User: What surface does this nanobody cover on its target, the 5-formyltetrahydrofolate cyclo-ligase from Sphingomonas?

Target sequence: MAVPSPPAPDKSALRAAARAARAALGESRPVIAPRPELLSLLAPGLTIATYAPMGGEADPAPLASAAVAAGCALALPHVIDRPTPIRFLRWREDDALVAGPFGLQQPVDHMEEVAPDLILTPLVAFDRTLARLGQGAGHYDRAFARYPAAHRIGVAFCVQEVDRLPTDPWDMPLHAIITEREWITA

Starting nanobody: DVQLVESGGGLVQPGGSLRLSCAYSGSSSSDYQTDWYRQAPGKERELVAGIGRSRILGADSTNYADSVKGRFTISRDSAKNTVYLQMNSLKPEDTAVYYCNAFRIVRGRALYYWGQGTQVTVSS

A model of the two together, with the target as the first chain:
Amino acid sequence: MAVPSPPAPDKSALRAAARAARAALGESRPVIAPRPELLSLLAPGLTIATYAPMGGEADPAPLASAAVAAGCALALPHVIDRPTPIRFLRWREDDALVAGPFGLQQPVDHMEEVAPDLILTPLVAFDRTLARLGQGAGHYDRAFARYPAAHRIGVAFCVQEVDRLPTDPWDMPLHAIITEREWITA
Amino acid sequence: DVQLVESGGGLVQPGGSLRLSCAYSGSSSSDYQTDWYRQAPGKERELVAGIGRSRILGADSTNYADSVKGRFTISRDSAKNTVYLQMNSLKPEDTAVYYCNAFRIVRGRALYYWGQGTQVTVSS
């Protein structure tokens, strides 16, 4: 008989606390600079999925620029609706974006579909086991399932760390998390 | 052109095991994301498990639907050019036609290839 887990912290409460910690940074948000560990994963010909940050999400632009400088191509997620599988569409840094579902900014729908080698992943909270808590829409969970060969890198401020997230042992954790202070791996 | 042939389905009692095979011809399985889907009568086709080659890690990476985690294992045998789905602890709700799918993006086009399917029936 399995010992019952302690009651998991309410995911809604964890999101609220992490968003408040992030909001407390205000105008003093640190830059998340490319670290040598990320740079070591980049090579010409790879496709790096980045994202257009929303709300208080950490801005991946310096990481995306480093990827382009290393000879990588960029992609952004493209969402049509809930039942339609997420795609990654080719995107260059100055390409125009259009409004998509859930307030997302995304590439126009006829841009080249690509398979990412590495996915820069926004998150609300994370822990040292590389679990992440997203906005709750499940988009990146579906992306990880669709592209299981892609390297999964969380992008966050250090204040978004929590002691422990509720997870299932079968979840696909991140491979690493980059913050303004460190590169976190298992 | 890529062709996929599924095999290994059959009738099995609850709690039993089966191993499905998805044999590639016309191309290397290492060039594709290989997914197993299943479709029960009257239901939508659903993803069961997937395996793909990570170009960064130089190794296969796998994923599973929540309903099969811990019971099913996907693997690749590159020498036989075959992807396997080991299904243990089978339940009646695993009864379905199982399909393998090969997926690759080439020059911005998504290429999909499907096998013919193999029936798995879990029944007393």
């Amino acid at each position: 008989m399995a010992v019952p887990s302690p009651p998991a912290p309410d995911k809604s409460a964890l999101r609220a606390a992490a968003r408040a910690a992030r909001a407390a940074l205000g105008e003093s948000r640190p830059v998340i600079a490319p670290r040598p560990e990320l740079l070591s994963l980049l090579a010409p010909g790879l496709t790096i999925a980045t994202y257009a940050p929303m709300g208080g999400e950490a801005d991946p632009a310096p990481l995306a620029s480093a990827a382009v400088a290393a000879g990588c191509a960029l992609a952004l997620p493209h969402v049509i609706d809930r039942p339609t599988p997420i795609r990654f569409l080719r995107w260059r840094e100055d390409d125009a974006l259009v409004a998509g579902p859930f307030g997302l900014q995304q590439p126009v729908d006829h841009m080249e579909e690509v398979a990412p080698d590495l996915i820069l992943t926004p998150l609300v909270a994370f822990d040292r086991t590389l679990a992440r808590l997203g906005q709750g829409a499940g988009h990146y969970d579906r992306a990880f399932a669709r592209y299981p060969a892609a390297h999964r890198i969380g992008v966050a401020f250090c204040v978004q760390e929590v002691d422990r997230l509720p997870t299932d042992p079968w979840d696909m954790p991140l491979h690493a998390i980059i913050t303004e202070r460190e590169w976190i791996t298992a | 052109d890529v062709q996929l042939v599924e095999s290994g389905g059959g009738l099995v009692q609850p709690g039993g095991s089966l191993r499905l095979s998805c044999a590639y011809s016309g191309s290397s399985s290492s060039d594709y994301q290989t997914d197993w889907y299943r479709q029960a009568p009257g239901k939508e086709r659903e993803l069961v498990a997937g395996i793909g080659r990570s170009r960064i890690l130089g190794a296969d990476s796998t994923n599973y639907a929540d309903s099969v985690k811990g019971r099913f294992t996907i693997s690749r045998d590159s020498a036989k050019n075959t992807v396997y789905l080991q299904m243990n602890s089978l339940k009646p709700e695993d009864t379905a036609v199982y399909y393998c799918n090969a997926f690759r993006i080439v020059r911005g086009r998504a290429l999909y290839y499907w096998g013919q399917g193999t029936q798995v029936t879990v029944s007393s």

Expert: The surface of interest is mostly loops, with a few helix and strand residues, and it mixes charged and hydrophobic side chains. The starting nanobody has no reliable placement there, so its contacts are unknown. Every structure and binding outcome here comes from computation, with nothing measured. Numbering runs sequentially along each chain rather than by an antibody scheme, and each candidate is built on and compared with the current lead, initially the starting design.

User: What do R55Q and L57T do in the binder's CDR2?

Expert: They remove a positive charge and shorten a hydrophobic side chain, neither with a known partner. The modelled interaction gets weaker. The candidate has no dependable pose either, so contacts cannot explain the loss.

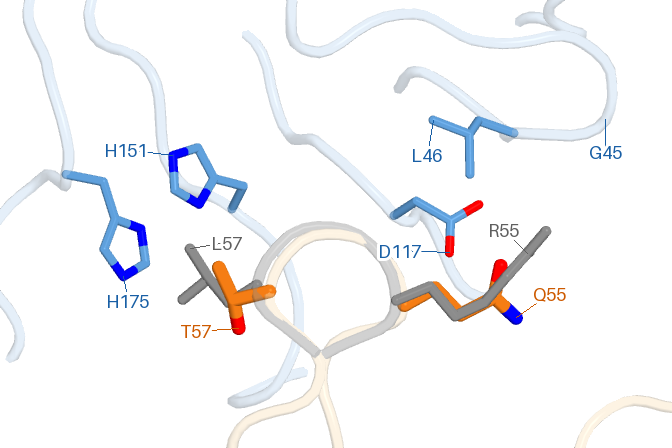
R55Q and L57T with target Gly45, Leu46, Asp117, His151 and His175, with old side chains gray, new ones orange and target residues blue. The close-ups each come from a single predicted structure, whose polar contacts are dashed; only those that persist from model to model count as bonds in the text.

User: What about S54V in CDR2 with G108R in CDR3?

Expert: Two small residues with unknown contacts give way to a branched hydrophobe and a long cation. This weakens the modelled interaction, and the placement stays uncertain. Added bulk at either position could be responsible.

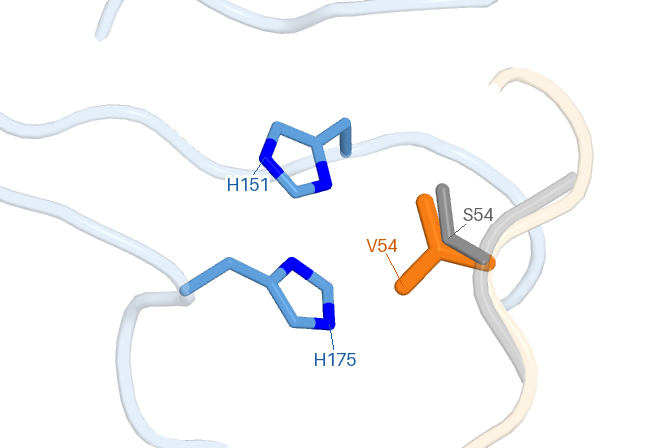
S54V with target His151 and His175, the old binder overlaid on the new pose.

User: And G52R with G108L?

Expert: These replace a glycine in each of CDR2 and CDR3, neither with an assigned partner. The modelled interaction is weaker, with no trustworthy pose. Glycine permits backbone shapes that other residues resist, which one of these loops may need.

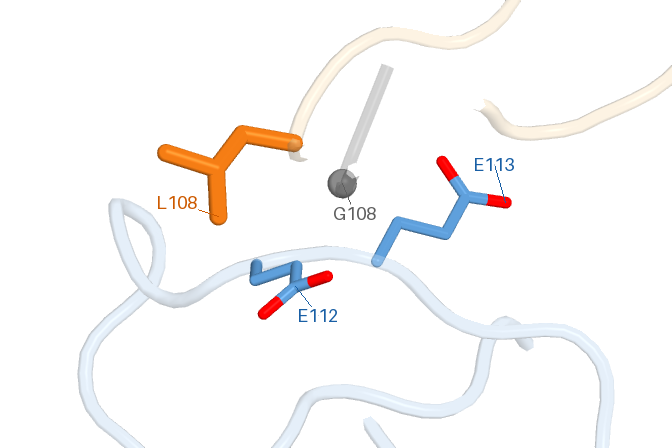
G108L with target Glu112 and Glu113.

User: How does D35Y with G52F fare?

Expert: Aromatic rings replace the binder's Asp35 in CDR1 and Gly52, whose contacts are unresolved. The result is a weaker modelled interaction and no settled orientation. Rings can bury considerable surface, but nothing suggests that these find a matching pocket.

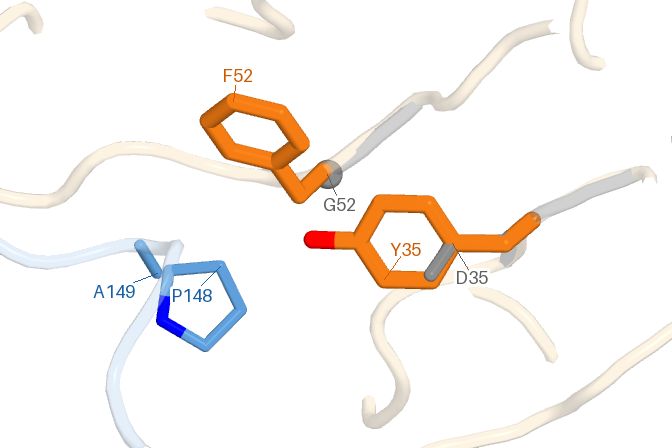
G52F and D35Y with target Pro148 and Ala149, the old binder overlaid on the new pose.

User: What happens with R53Y and I56Q?

Expert: CDR2 trades a cation for a ring and a hydrophobe for an amide, with no known contacts to lose. The modelled interaction weakens. Without a credible pose, I cannot trace that to either substitution.

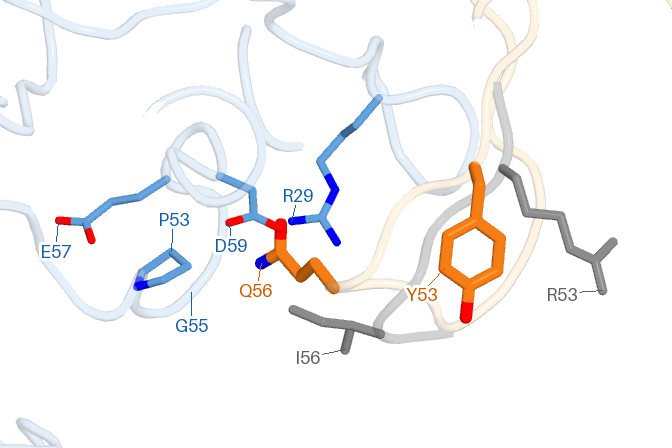
I56Q and R53Y with target Arg29, Pro53, Glu57 and Asp59, the old binder overlaid on the new pose.

User: Suppose the substitutions are L57Y and I105L.

Expert: The binder's Leu57 becomes aromatic, while Ile105 in CDR3 changes only its branching; neither has a defined partner. The modelled interaction comes out weaker. The candidate remains unplaced, leaving the cause open.

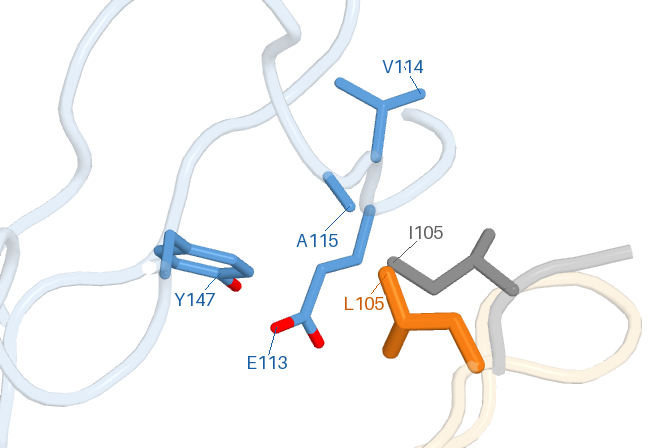
I105L with target Glu113, Val114, Ala115 and Tyr147.

User: What does G52Y with L57T give?

Expert: It adds bulk at one unplaced CDR2 position and trims another, giving a weaker modelled interaction. No reliable contacts emerge. Both candidates carrying Thr57 lose ground, but each has a second substitution that could account for it.

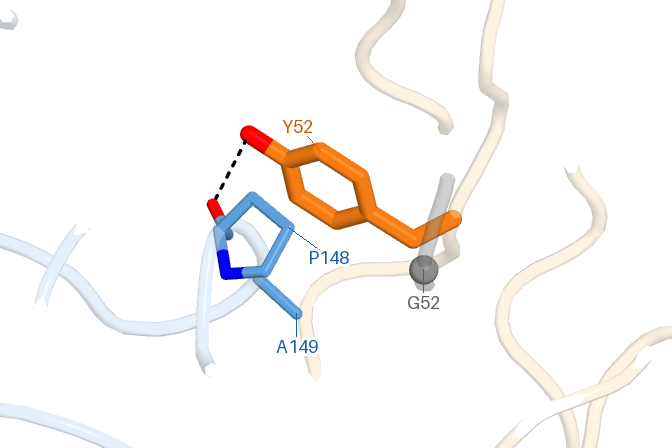
G52Y with target Pro148 and Ala149.

User: How about L57Q with I105K?

Expert: Two binder hydrophobes with undetermined contacts become an amide and a cation. The modelled interaction gets weaker, and the pose is still doubtful. Burying lysine's charge could be costly, though that is conjecture.

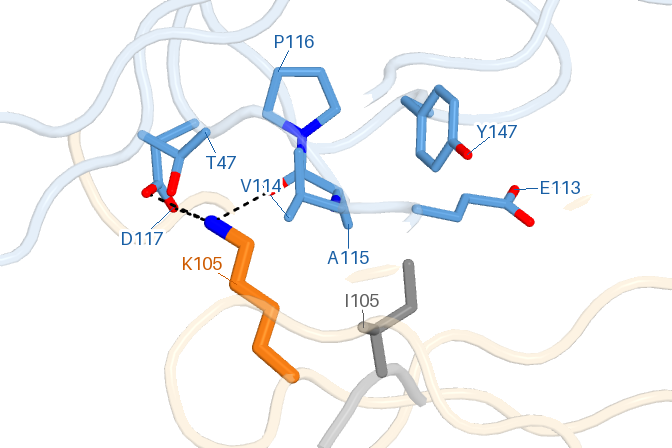
I105K with target Glu113, Val114, Ala115, Asp117 and Tyr147.

User: And R55D with I105Q?

Expert: This reverses a CDR2 charge and makes a CDR3 hydrophobe polar, both without established partners. Against the current lead, the modelled interaction is weaker. No convincing placement appears to distinguish the two effects.

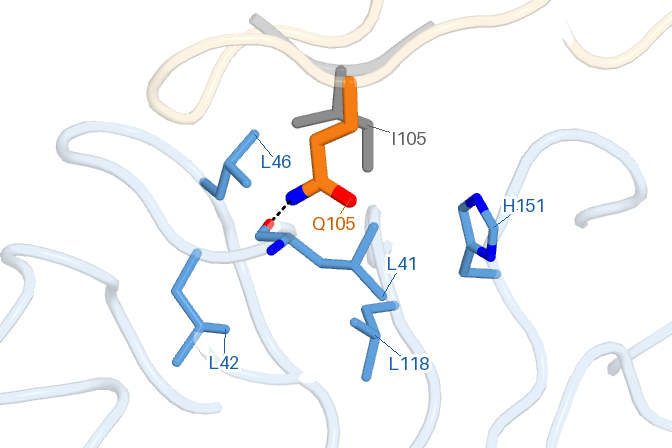
I105Q with target Leu41, Leu42, Leu46, Leu118 and His151, the old binder overlaid on the new pose.

User: What comes of G52I with R55K?

Expert: The binder's Gly52 gains a branched side chain and Arg55 becomes a different cation; their original contacts are unknown. The modelled interaction weakens, with no clear pose. Keeping the charge is not enough in this pairing.

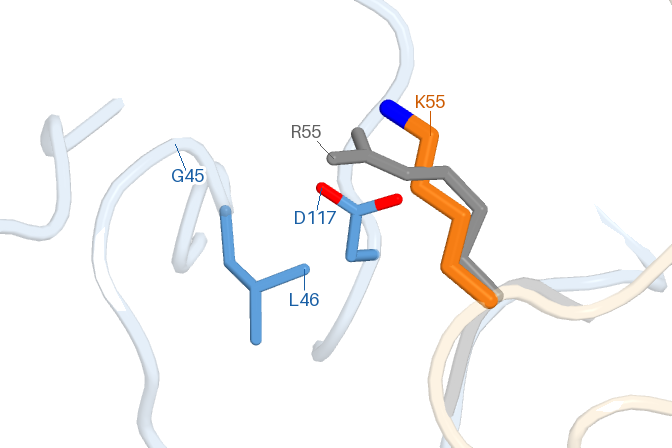
R55K with target Gly45, Leu46 and Asp117.

User: What if CDR3 takes F103D and I105Y?

Expert: The loop, not yet located on the target, swaps a ring for an acid and gains a ring two positions along. A weaker modelled interaction follows. Losing phenylalanine's nonpolar surface might matter, but there is no firm pose to support that.

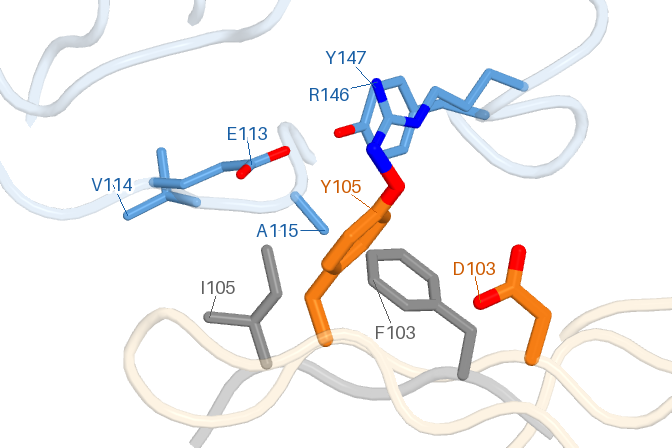
I105Y and F103D with target Glu113, Val114, Ala115, Arg146 and Tyr147.

User: How do I56H and G108R compare with the current lead?

Expert: A polar ring and a cation replace two binder residues with no assignable contacts. The modelled interaction is weaker and the placement unresolved. All three candidates replacing Gly108 so far fall behind, although none isolates it.

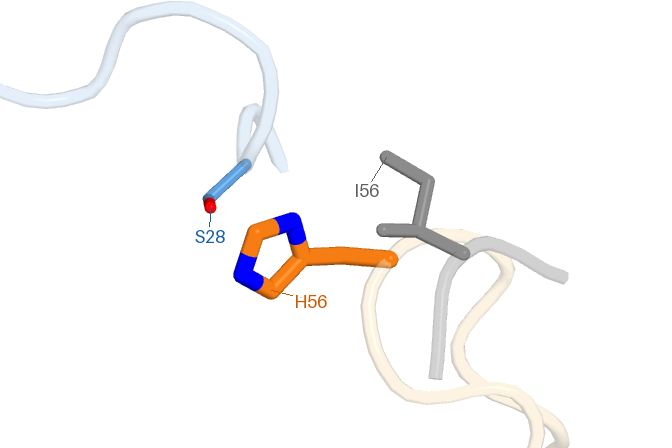
I56H with target Ser28, the old binder overlaid on the new pose.

User: And Q33W with G52S?

Expert: CDR1 gains a large indole and CDR2 a small hydroxyl, at positions with unknown partners. The modelled interaction gets weaker, without a dependable pose, so the starting design remains the current lead. Small and large replacements of the binder's Gly52 alike accompany losses, suggesting a backbone preference, though each comes paired with another change.

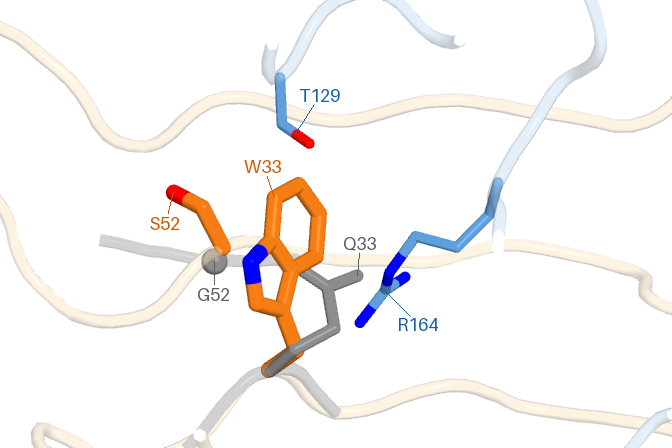
Q33W and G52S with target Thr129 and Arg164, the old binder overlaid on the new pose.

User: What about L57Q with V106A?

Expert: Leu57 in CDR2 becomes polar and Val106 in CDR3 shrinks, neither having known contacts. The modelled interaction gets much stronger, and this candidate becomes the current lead, carrying both substitutions forward.

There is now a credible pose, in which the binder's Gln57 rests against target His151 and Ala106 makes no lasting target contact. Glutamine may suit a partly exposed histidine, while alanine may help CDR3 settle. Since L57Q also appears in a losing candidate with I105K, its companion evidently matters, and neither substitution earns sole credit.

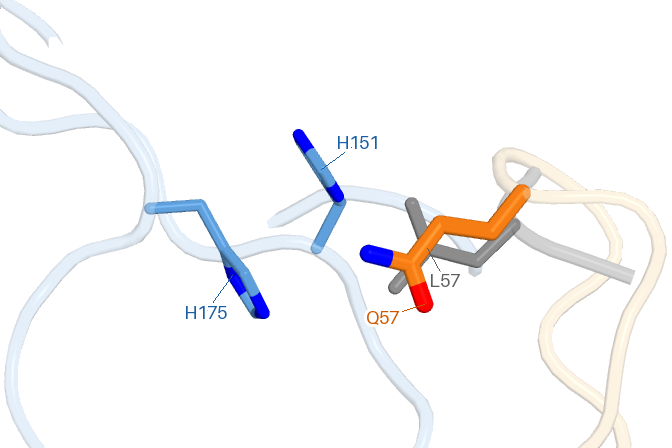
L57Q with target His151 and His175.

User: What do I105V and Y112D do in CDR3?

Expert: In the current lead, Ile105 lies against target Glu113, Val114 and Ala115, while Tyr112 only grazes target Arg146. The substitutions make the modelled interaction far stronger, and both are kept.

The binder's Val105 retains those neighbors and adds target Tyr147, so the shorter hydrophobe may let the loop sit more snugly. Its Asp112 has no persistent target contact, which leaves no basis for claiming a salt bridge to Arg146. The two contributions cannot be separated.

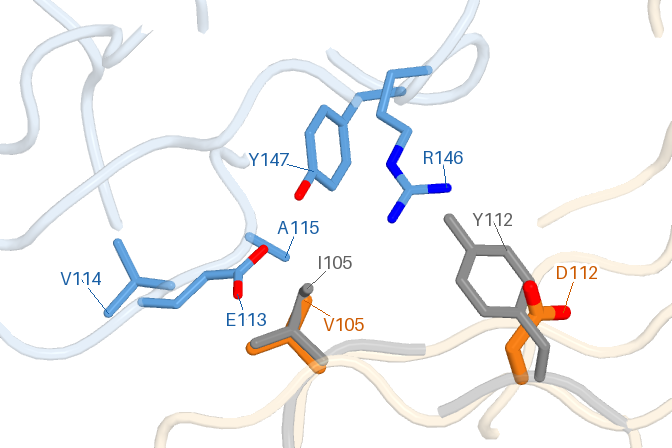
I105V and Y112D with target Glu113, Val114, Ala115, Arg146 and Tyr147.

User: How does S28I with R53Y fare?

Expert: The binder's Ser28 in CDR1 has no consistent target contact, and its Arg53 just brushes target Ala149. The modelled interaction gets stronger, making this the current lead.

Ile28 likewise finds no steady partner, and Tyr53 still only brushes Ala149, so contacts do not explain the gain. An effect on loop shape is possible. R53Y also occurs in a losing pair with I56Q on the starting design, so it is no guarantee of improvement.

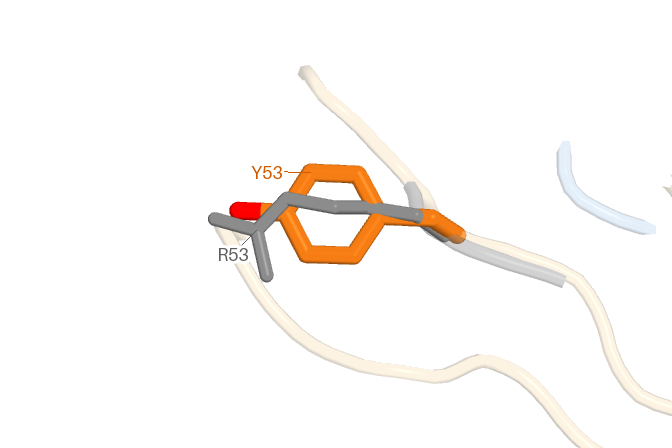
R53Y, with no target residue near enough to be drawn.

User: What happens with R55Y and G108N?

Expert: The binder's Arg55 forms a salt bridge with target Asp117, hydrogen-bonds to the backbone of Gly45, and lies against Leu46 and Asp117. Its Gly108 shares a backbone-to-backbone hydrogen bond with target Glu113. The modelled interaction becomes much weaker, and the current lead stays.

The candidate has no reliable pose. Tyrosine cannot supply arginine's charge, and asparagine may shift the CDR3 backbone away from its partner, so either or both could be responsible.

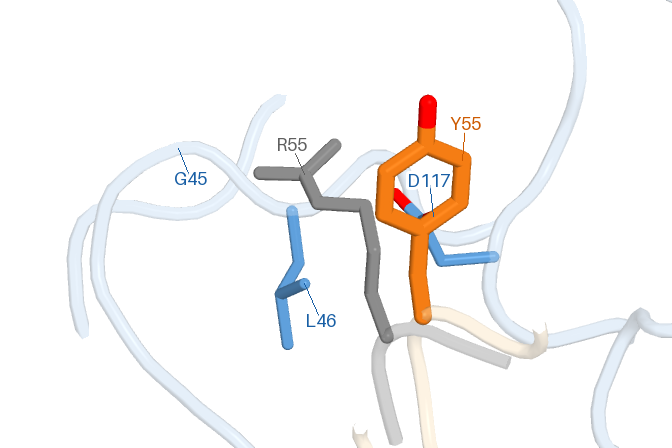
R55Y with target Gly45, Leu46 and Asp117, the variant overlaid on the earlier design's pose.

User: And S54F with R55I?

Expert: The binder's Ser54 makes only glancing contact with target Ala149, while Arg55 engages Gly45, Leu46 and Asp117. The modelled interaction weakens sharply, and neither substitution is kept.

The placement again becomes uncertain. Isoleucine's side chain offers neither a salt bridge nor a hydrogen bond, and phenylalanine may crowd the loop. Both large losses remove Arg55, which suggests an anchoring role, although it is never changed alone.

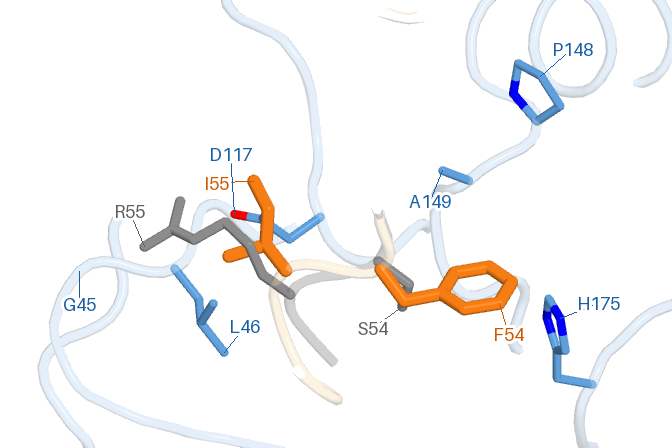
R55I and S54F with target Gly45, Leu46, Asp117 and Ala149, the variant overlaid on the earlier design's pose.

User: Which design is best overall?

Expert: It is the one carrying S28I, R53Y, L57Q, I105V, V106A and Y112D. Its modelled interaction is far stronger than the starting design's, and its interface is predicted with confidence.

Final sequence: DVQLVESGGGLVQPGGSLRLSCAYSGSISSDYQTDWYRQAPGKERELVAGIGYSRIQGADSTNYADSVKGRFTISRDSAKNTVYLQMNSLKPEDTAVYYCNAFRVARGRALDYWGQGTQVTVSS

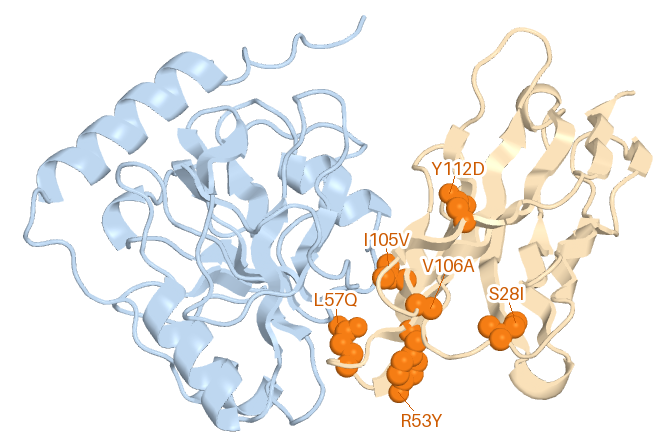
The whole final complex, with the target pale blue, the binder pale orange and side chains that differ from the start as orange spheres.

User: What does this target want from a binder?

Expert: The predictions favor a charged anchor beside hydrophobic packing in CDR2. The binder's Arg55 pairs with target Asp117 and reaches the Gly45 backbone. Next to it, hydrophobic Ile56 nestles against target Leu41, Asp117, Leu118 and His151, and neutral, polar Gln57 also meets His151.

In CDR3, they favor aromatic Phe103 against target Arg146 and Tyr147, compact Val105 against target Glu113, Val114, Ala115 and Tyr147, and Gly108 with its backbone bond to Glu113. Elsewhere, the binder's Gln33 and framework Asn63 contact target Pro148, while framework Ser61 and Asp66 meet target Ala149 and Pro169, respectively. These framework positions are never varied.

The predictions also favor keeping the binder's Ile28, Tyr53, Ala106 and Asp112, despite little or no direct contact. They argue against replacing its Arg55, Gly52 or Gly108 and, more tentatively, against polar or charged side chains at binder positions 56, 103 and 105. Because every substitution comes in a pair, these preferences are best supported as a combination: an arginine anchor, close-fitting hydrophobes and preserved loop glycines.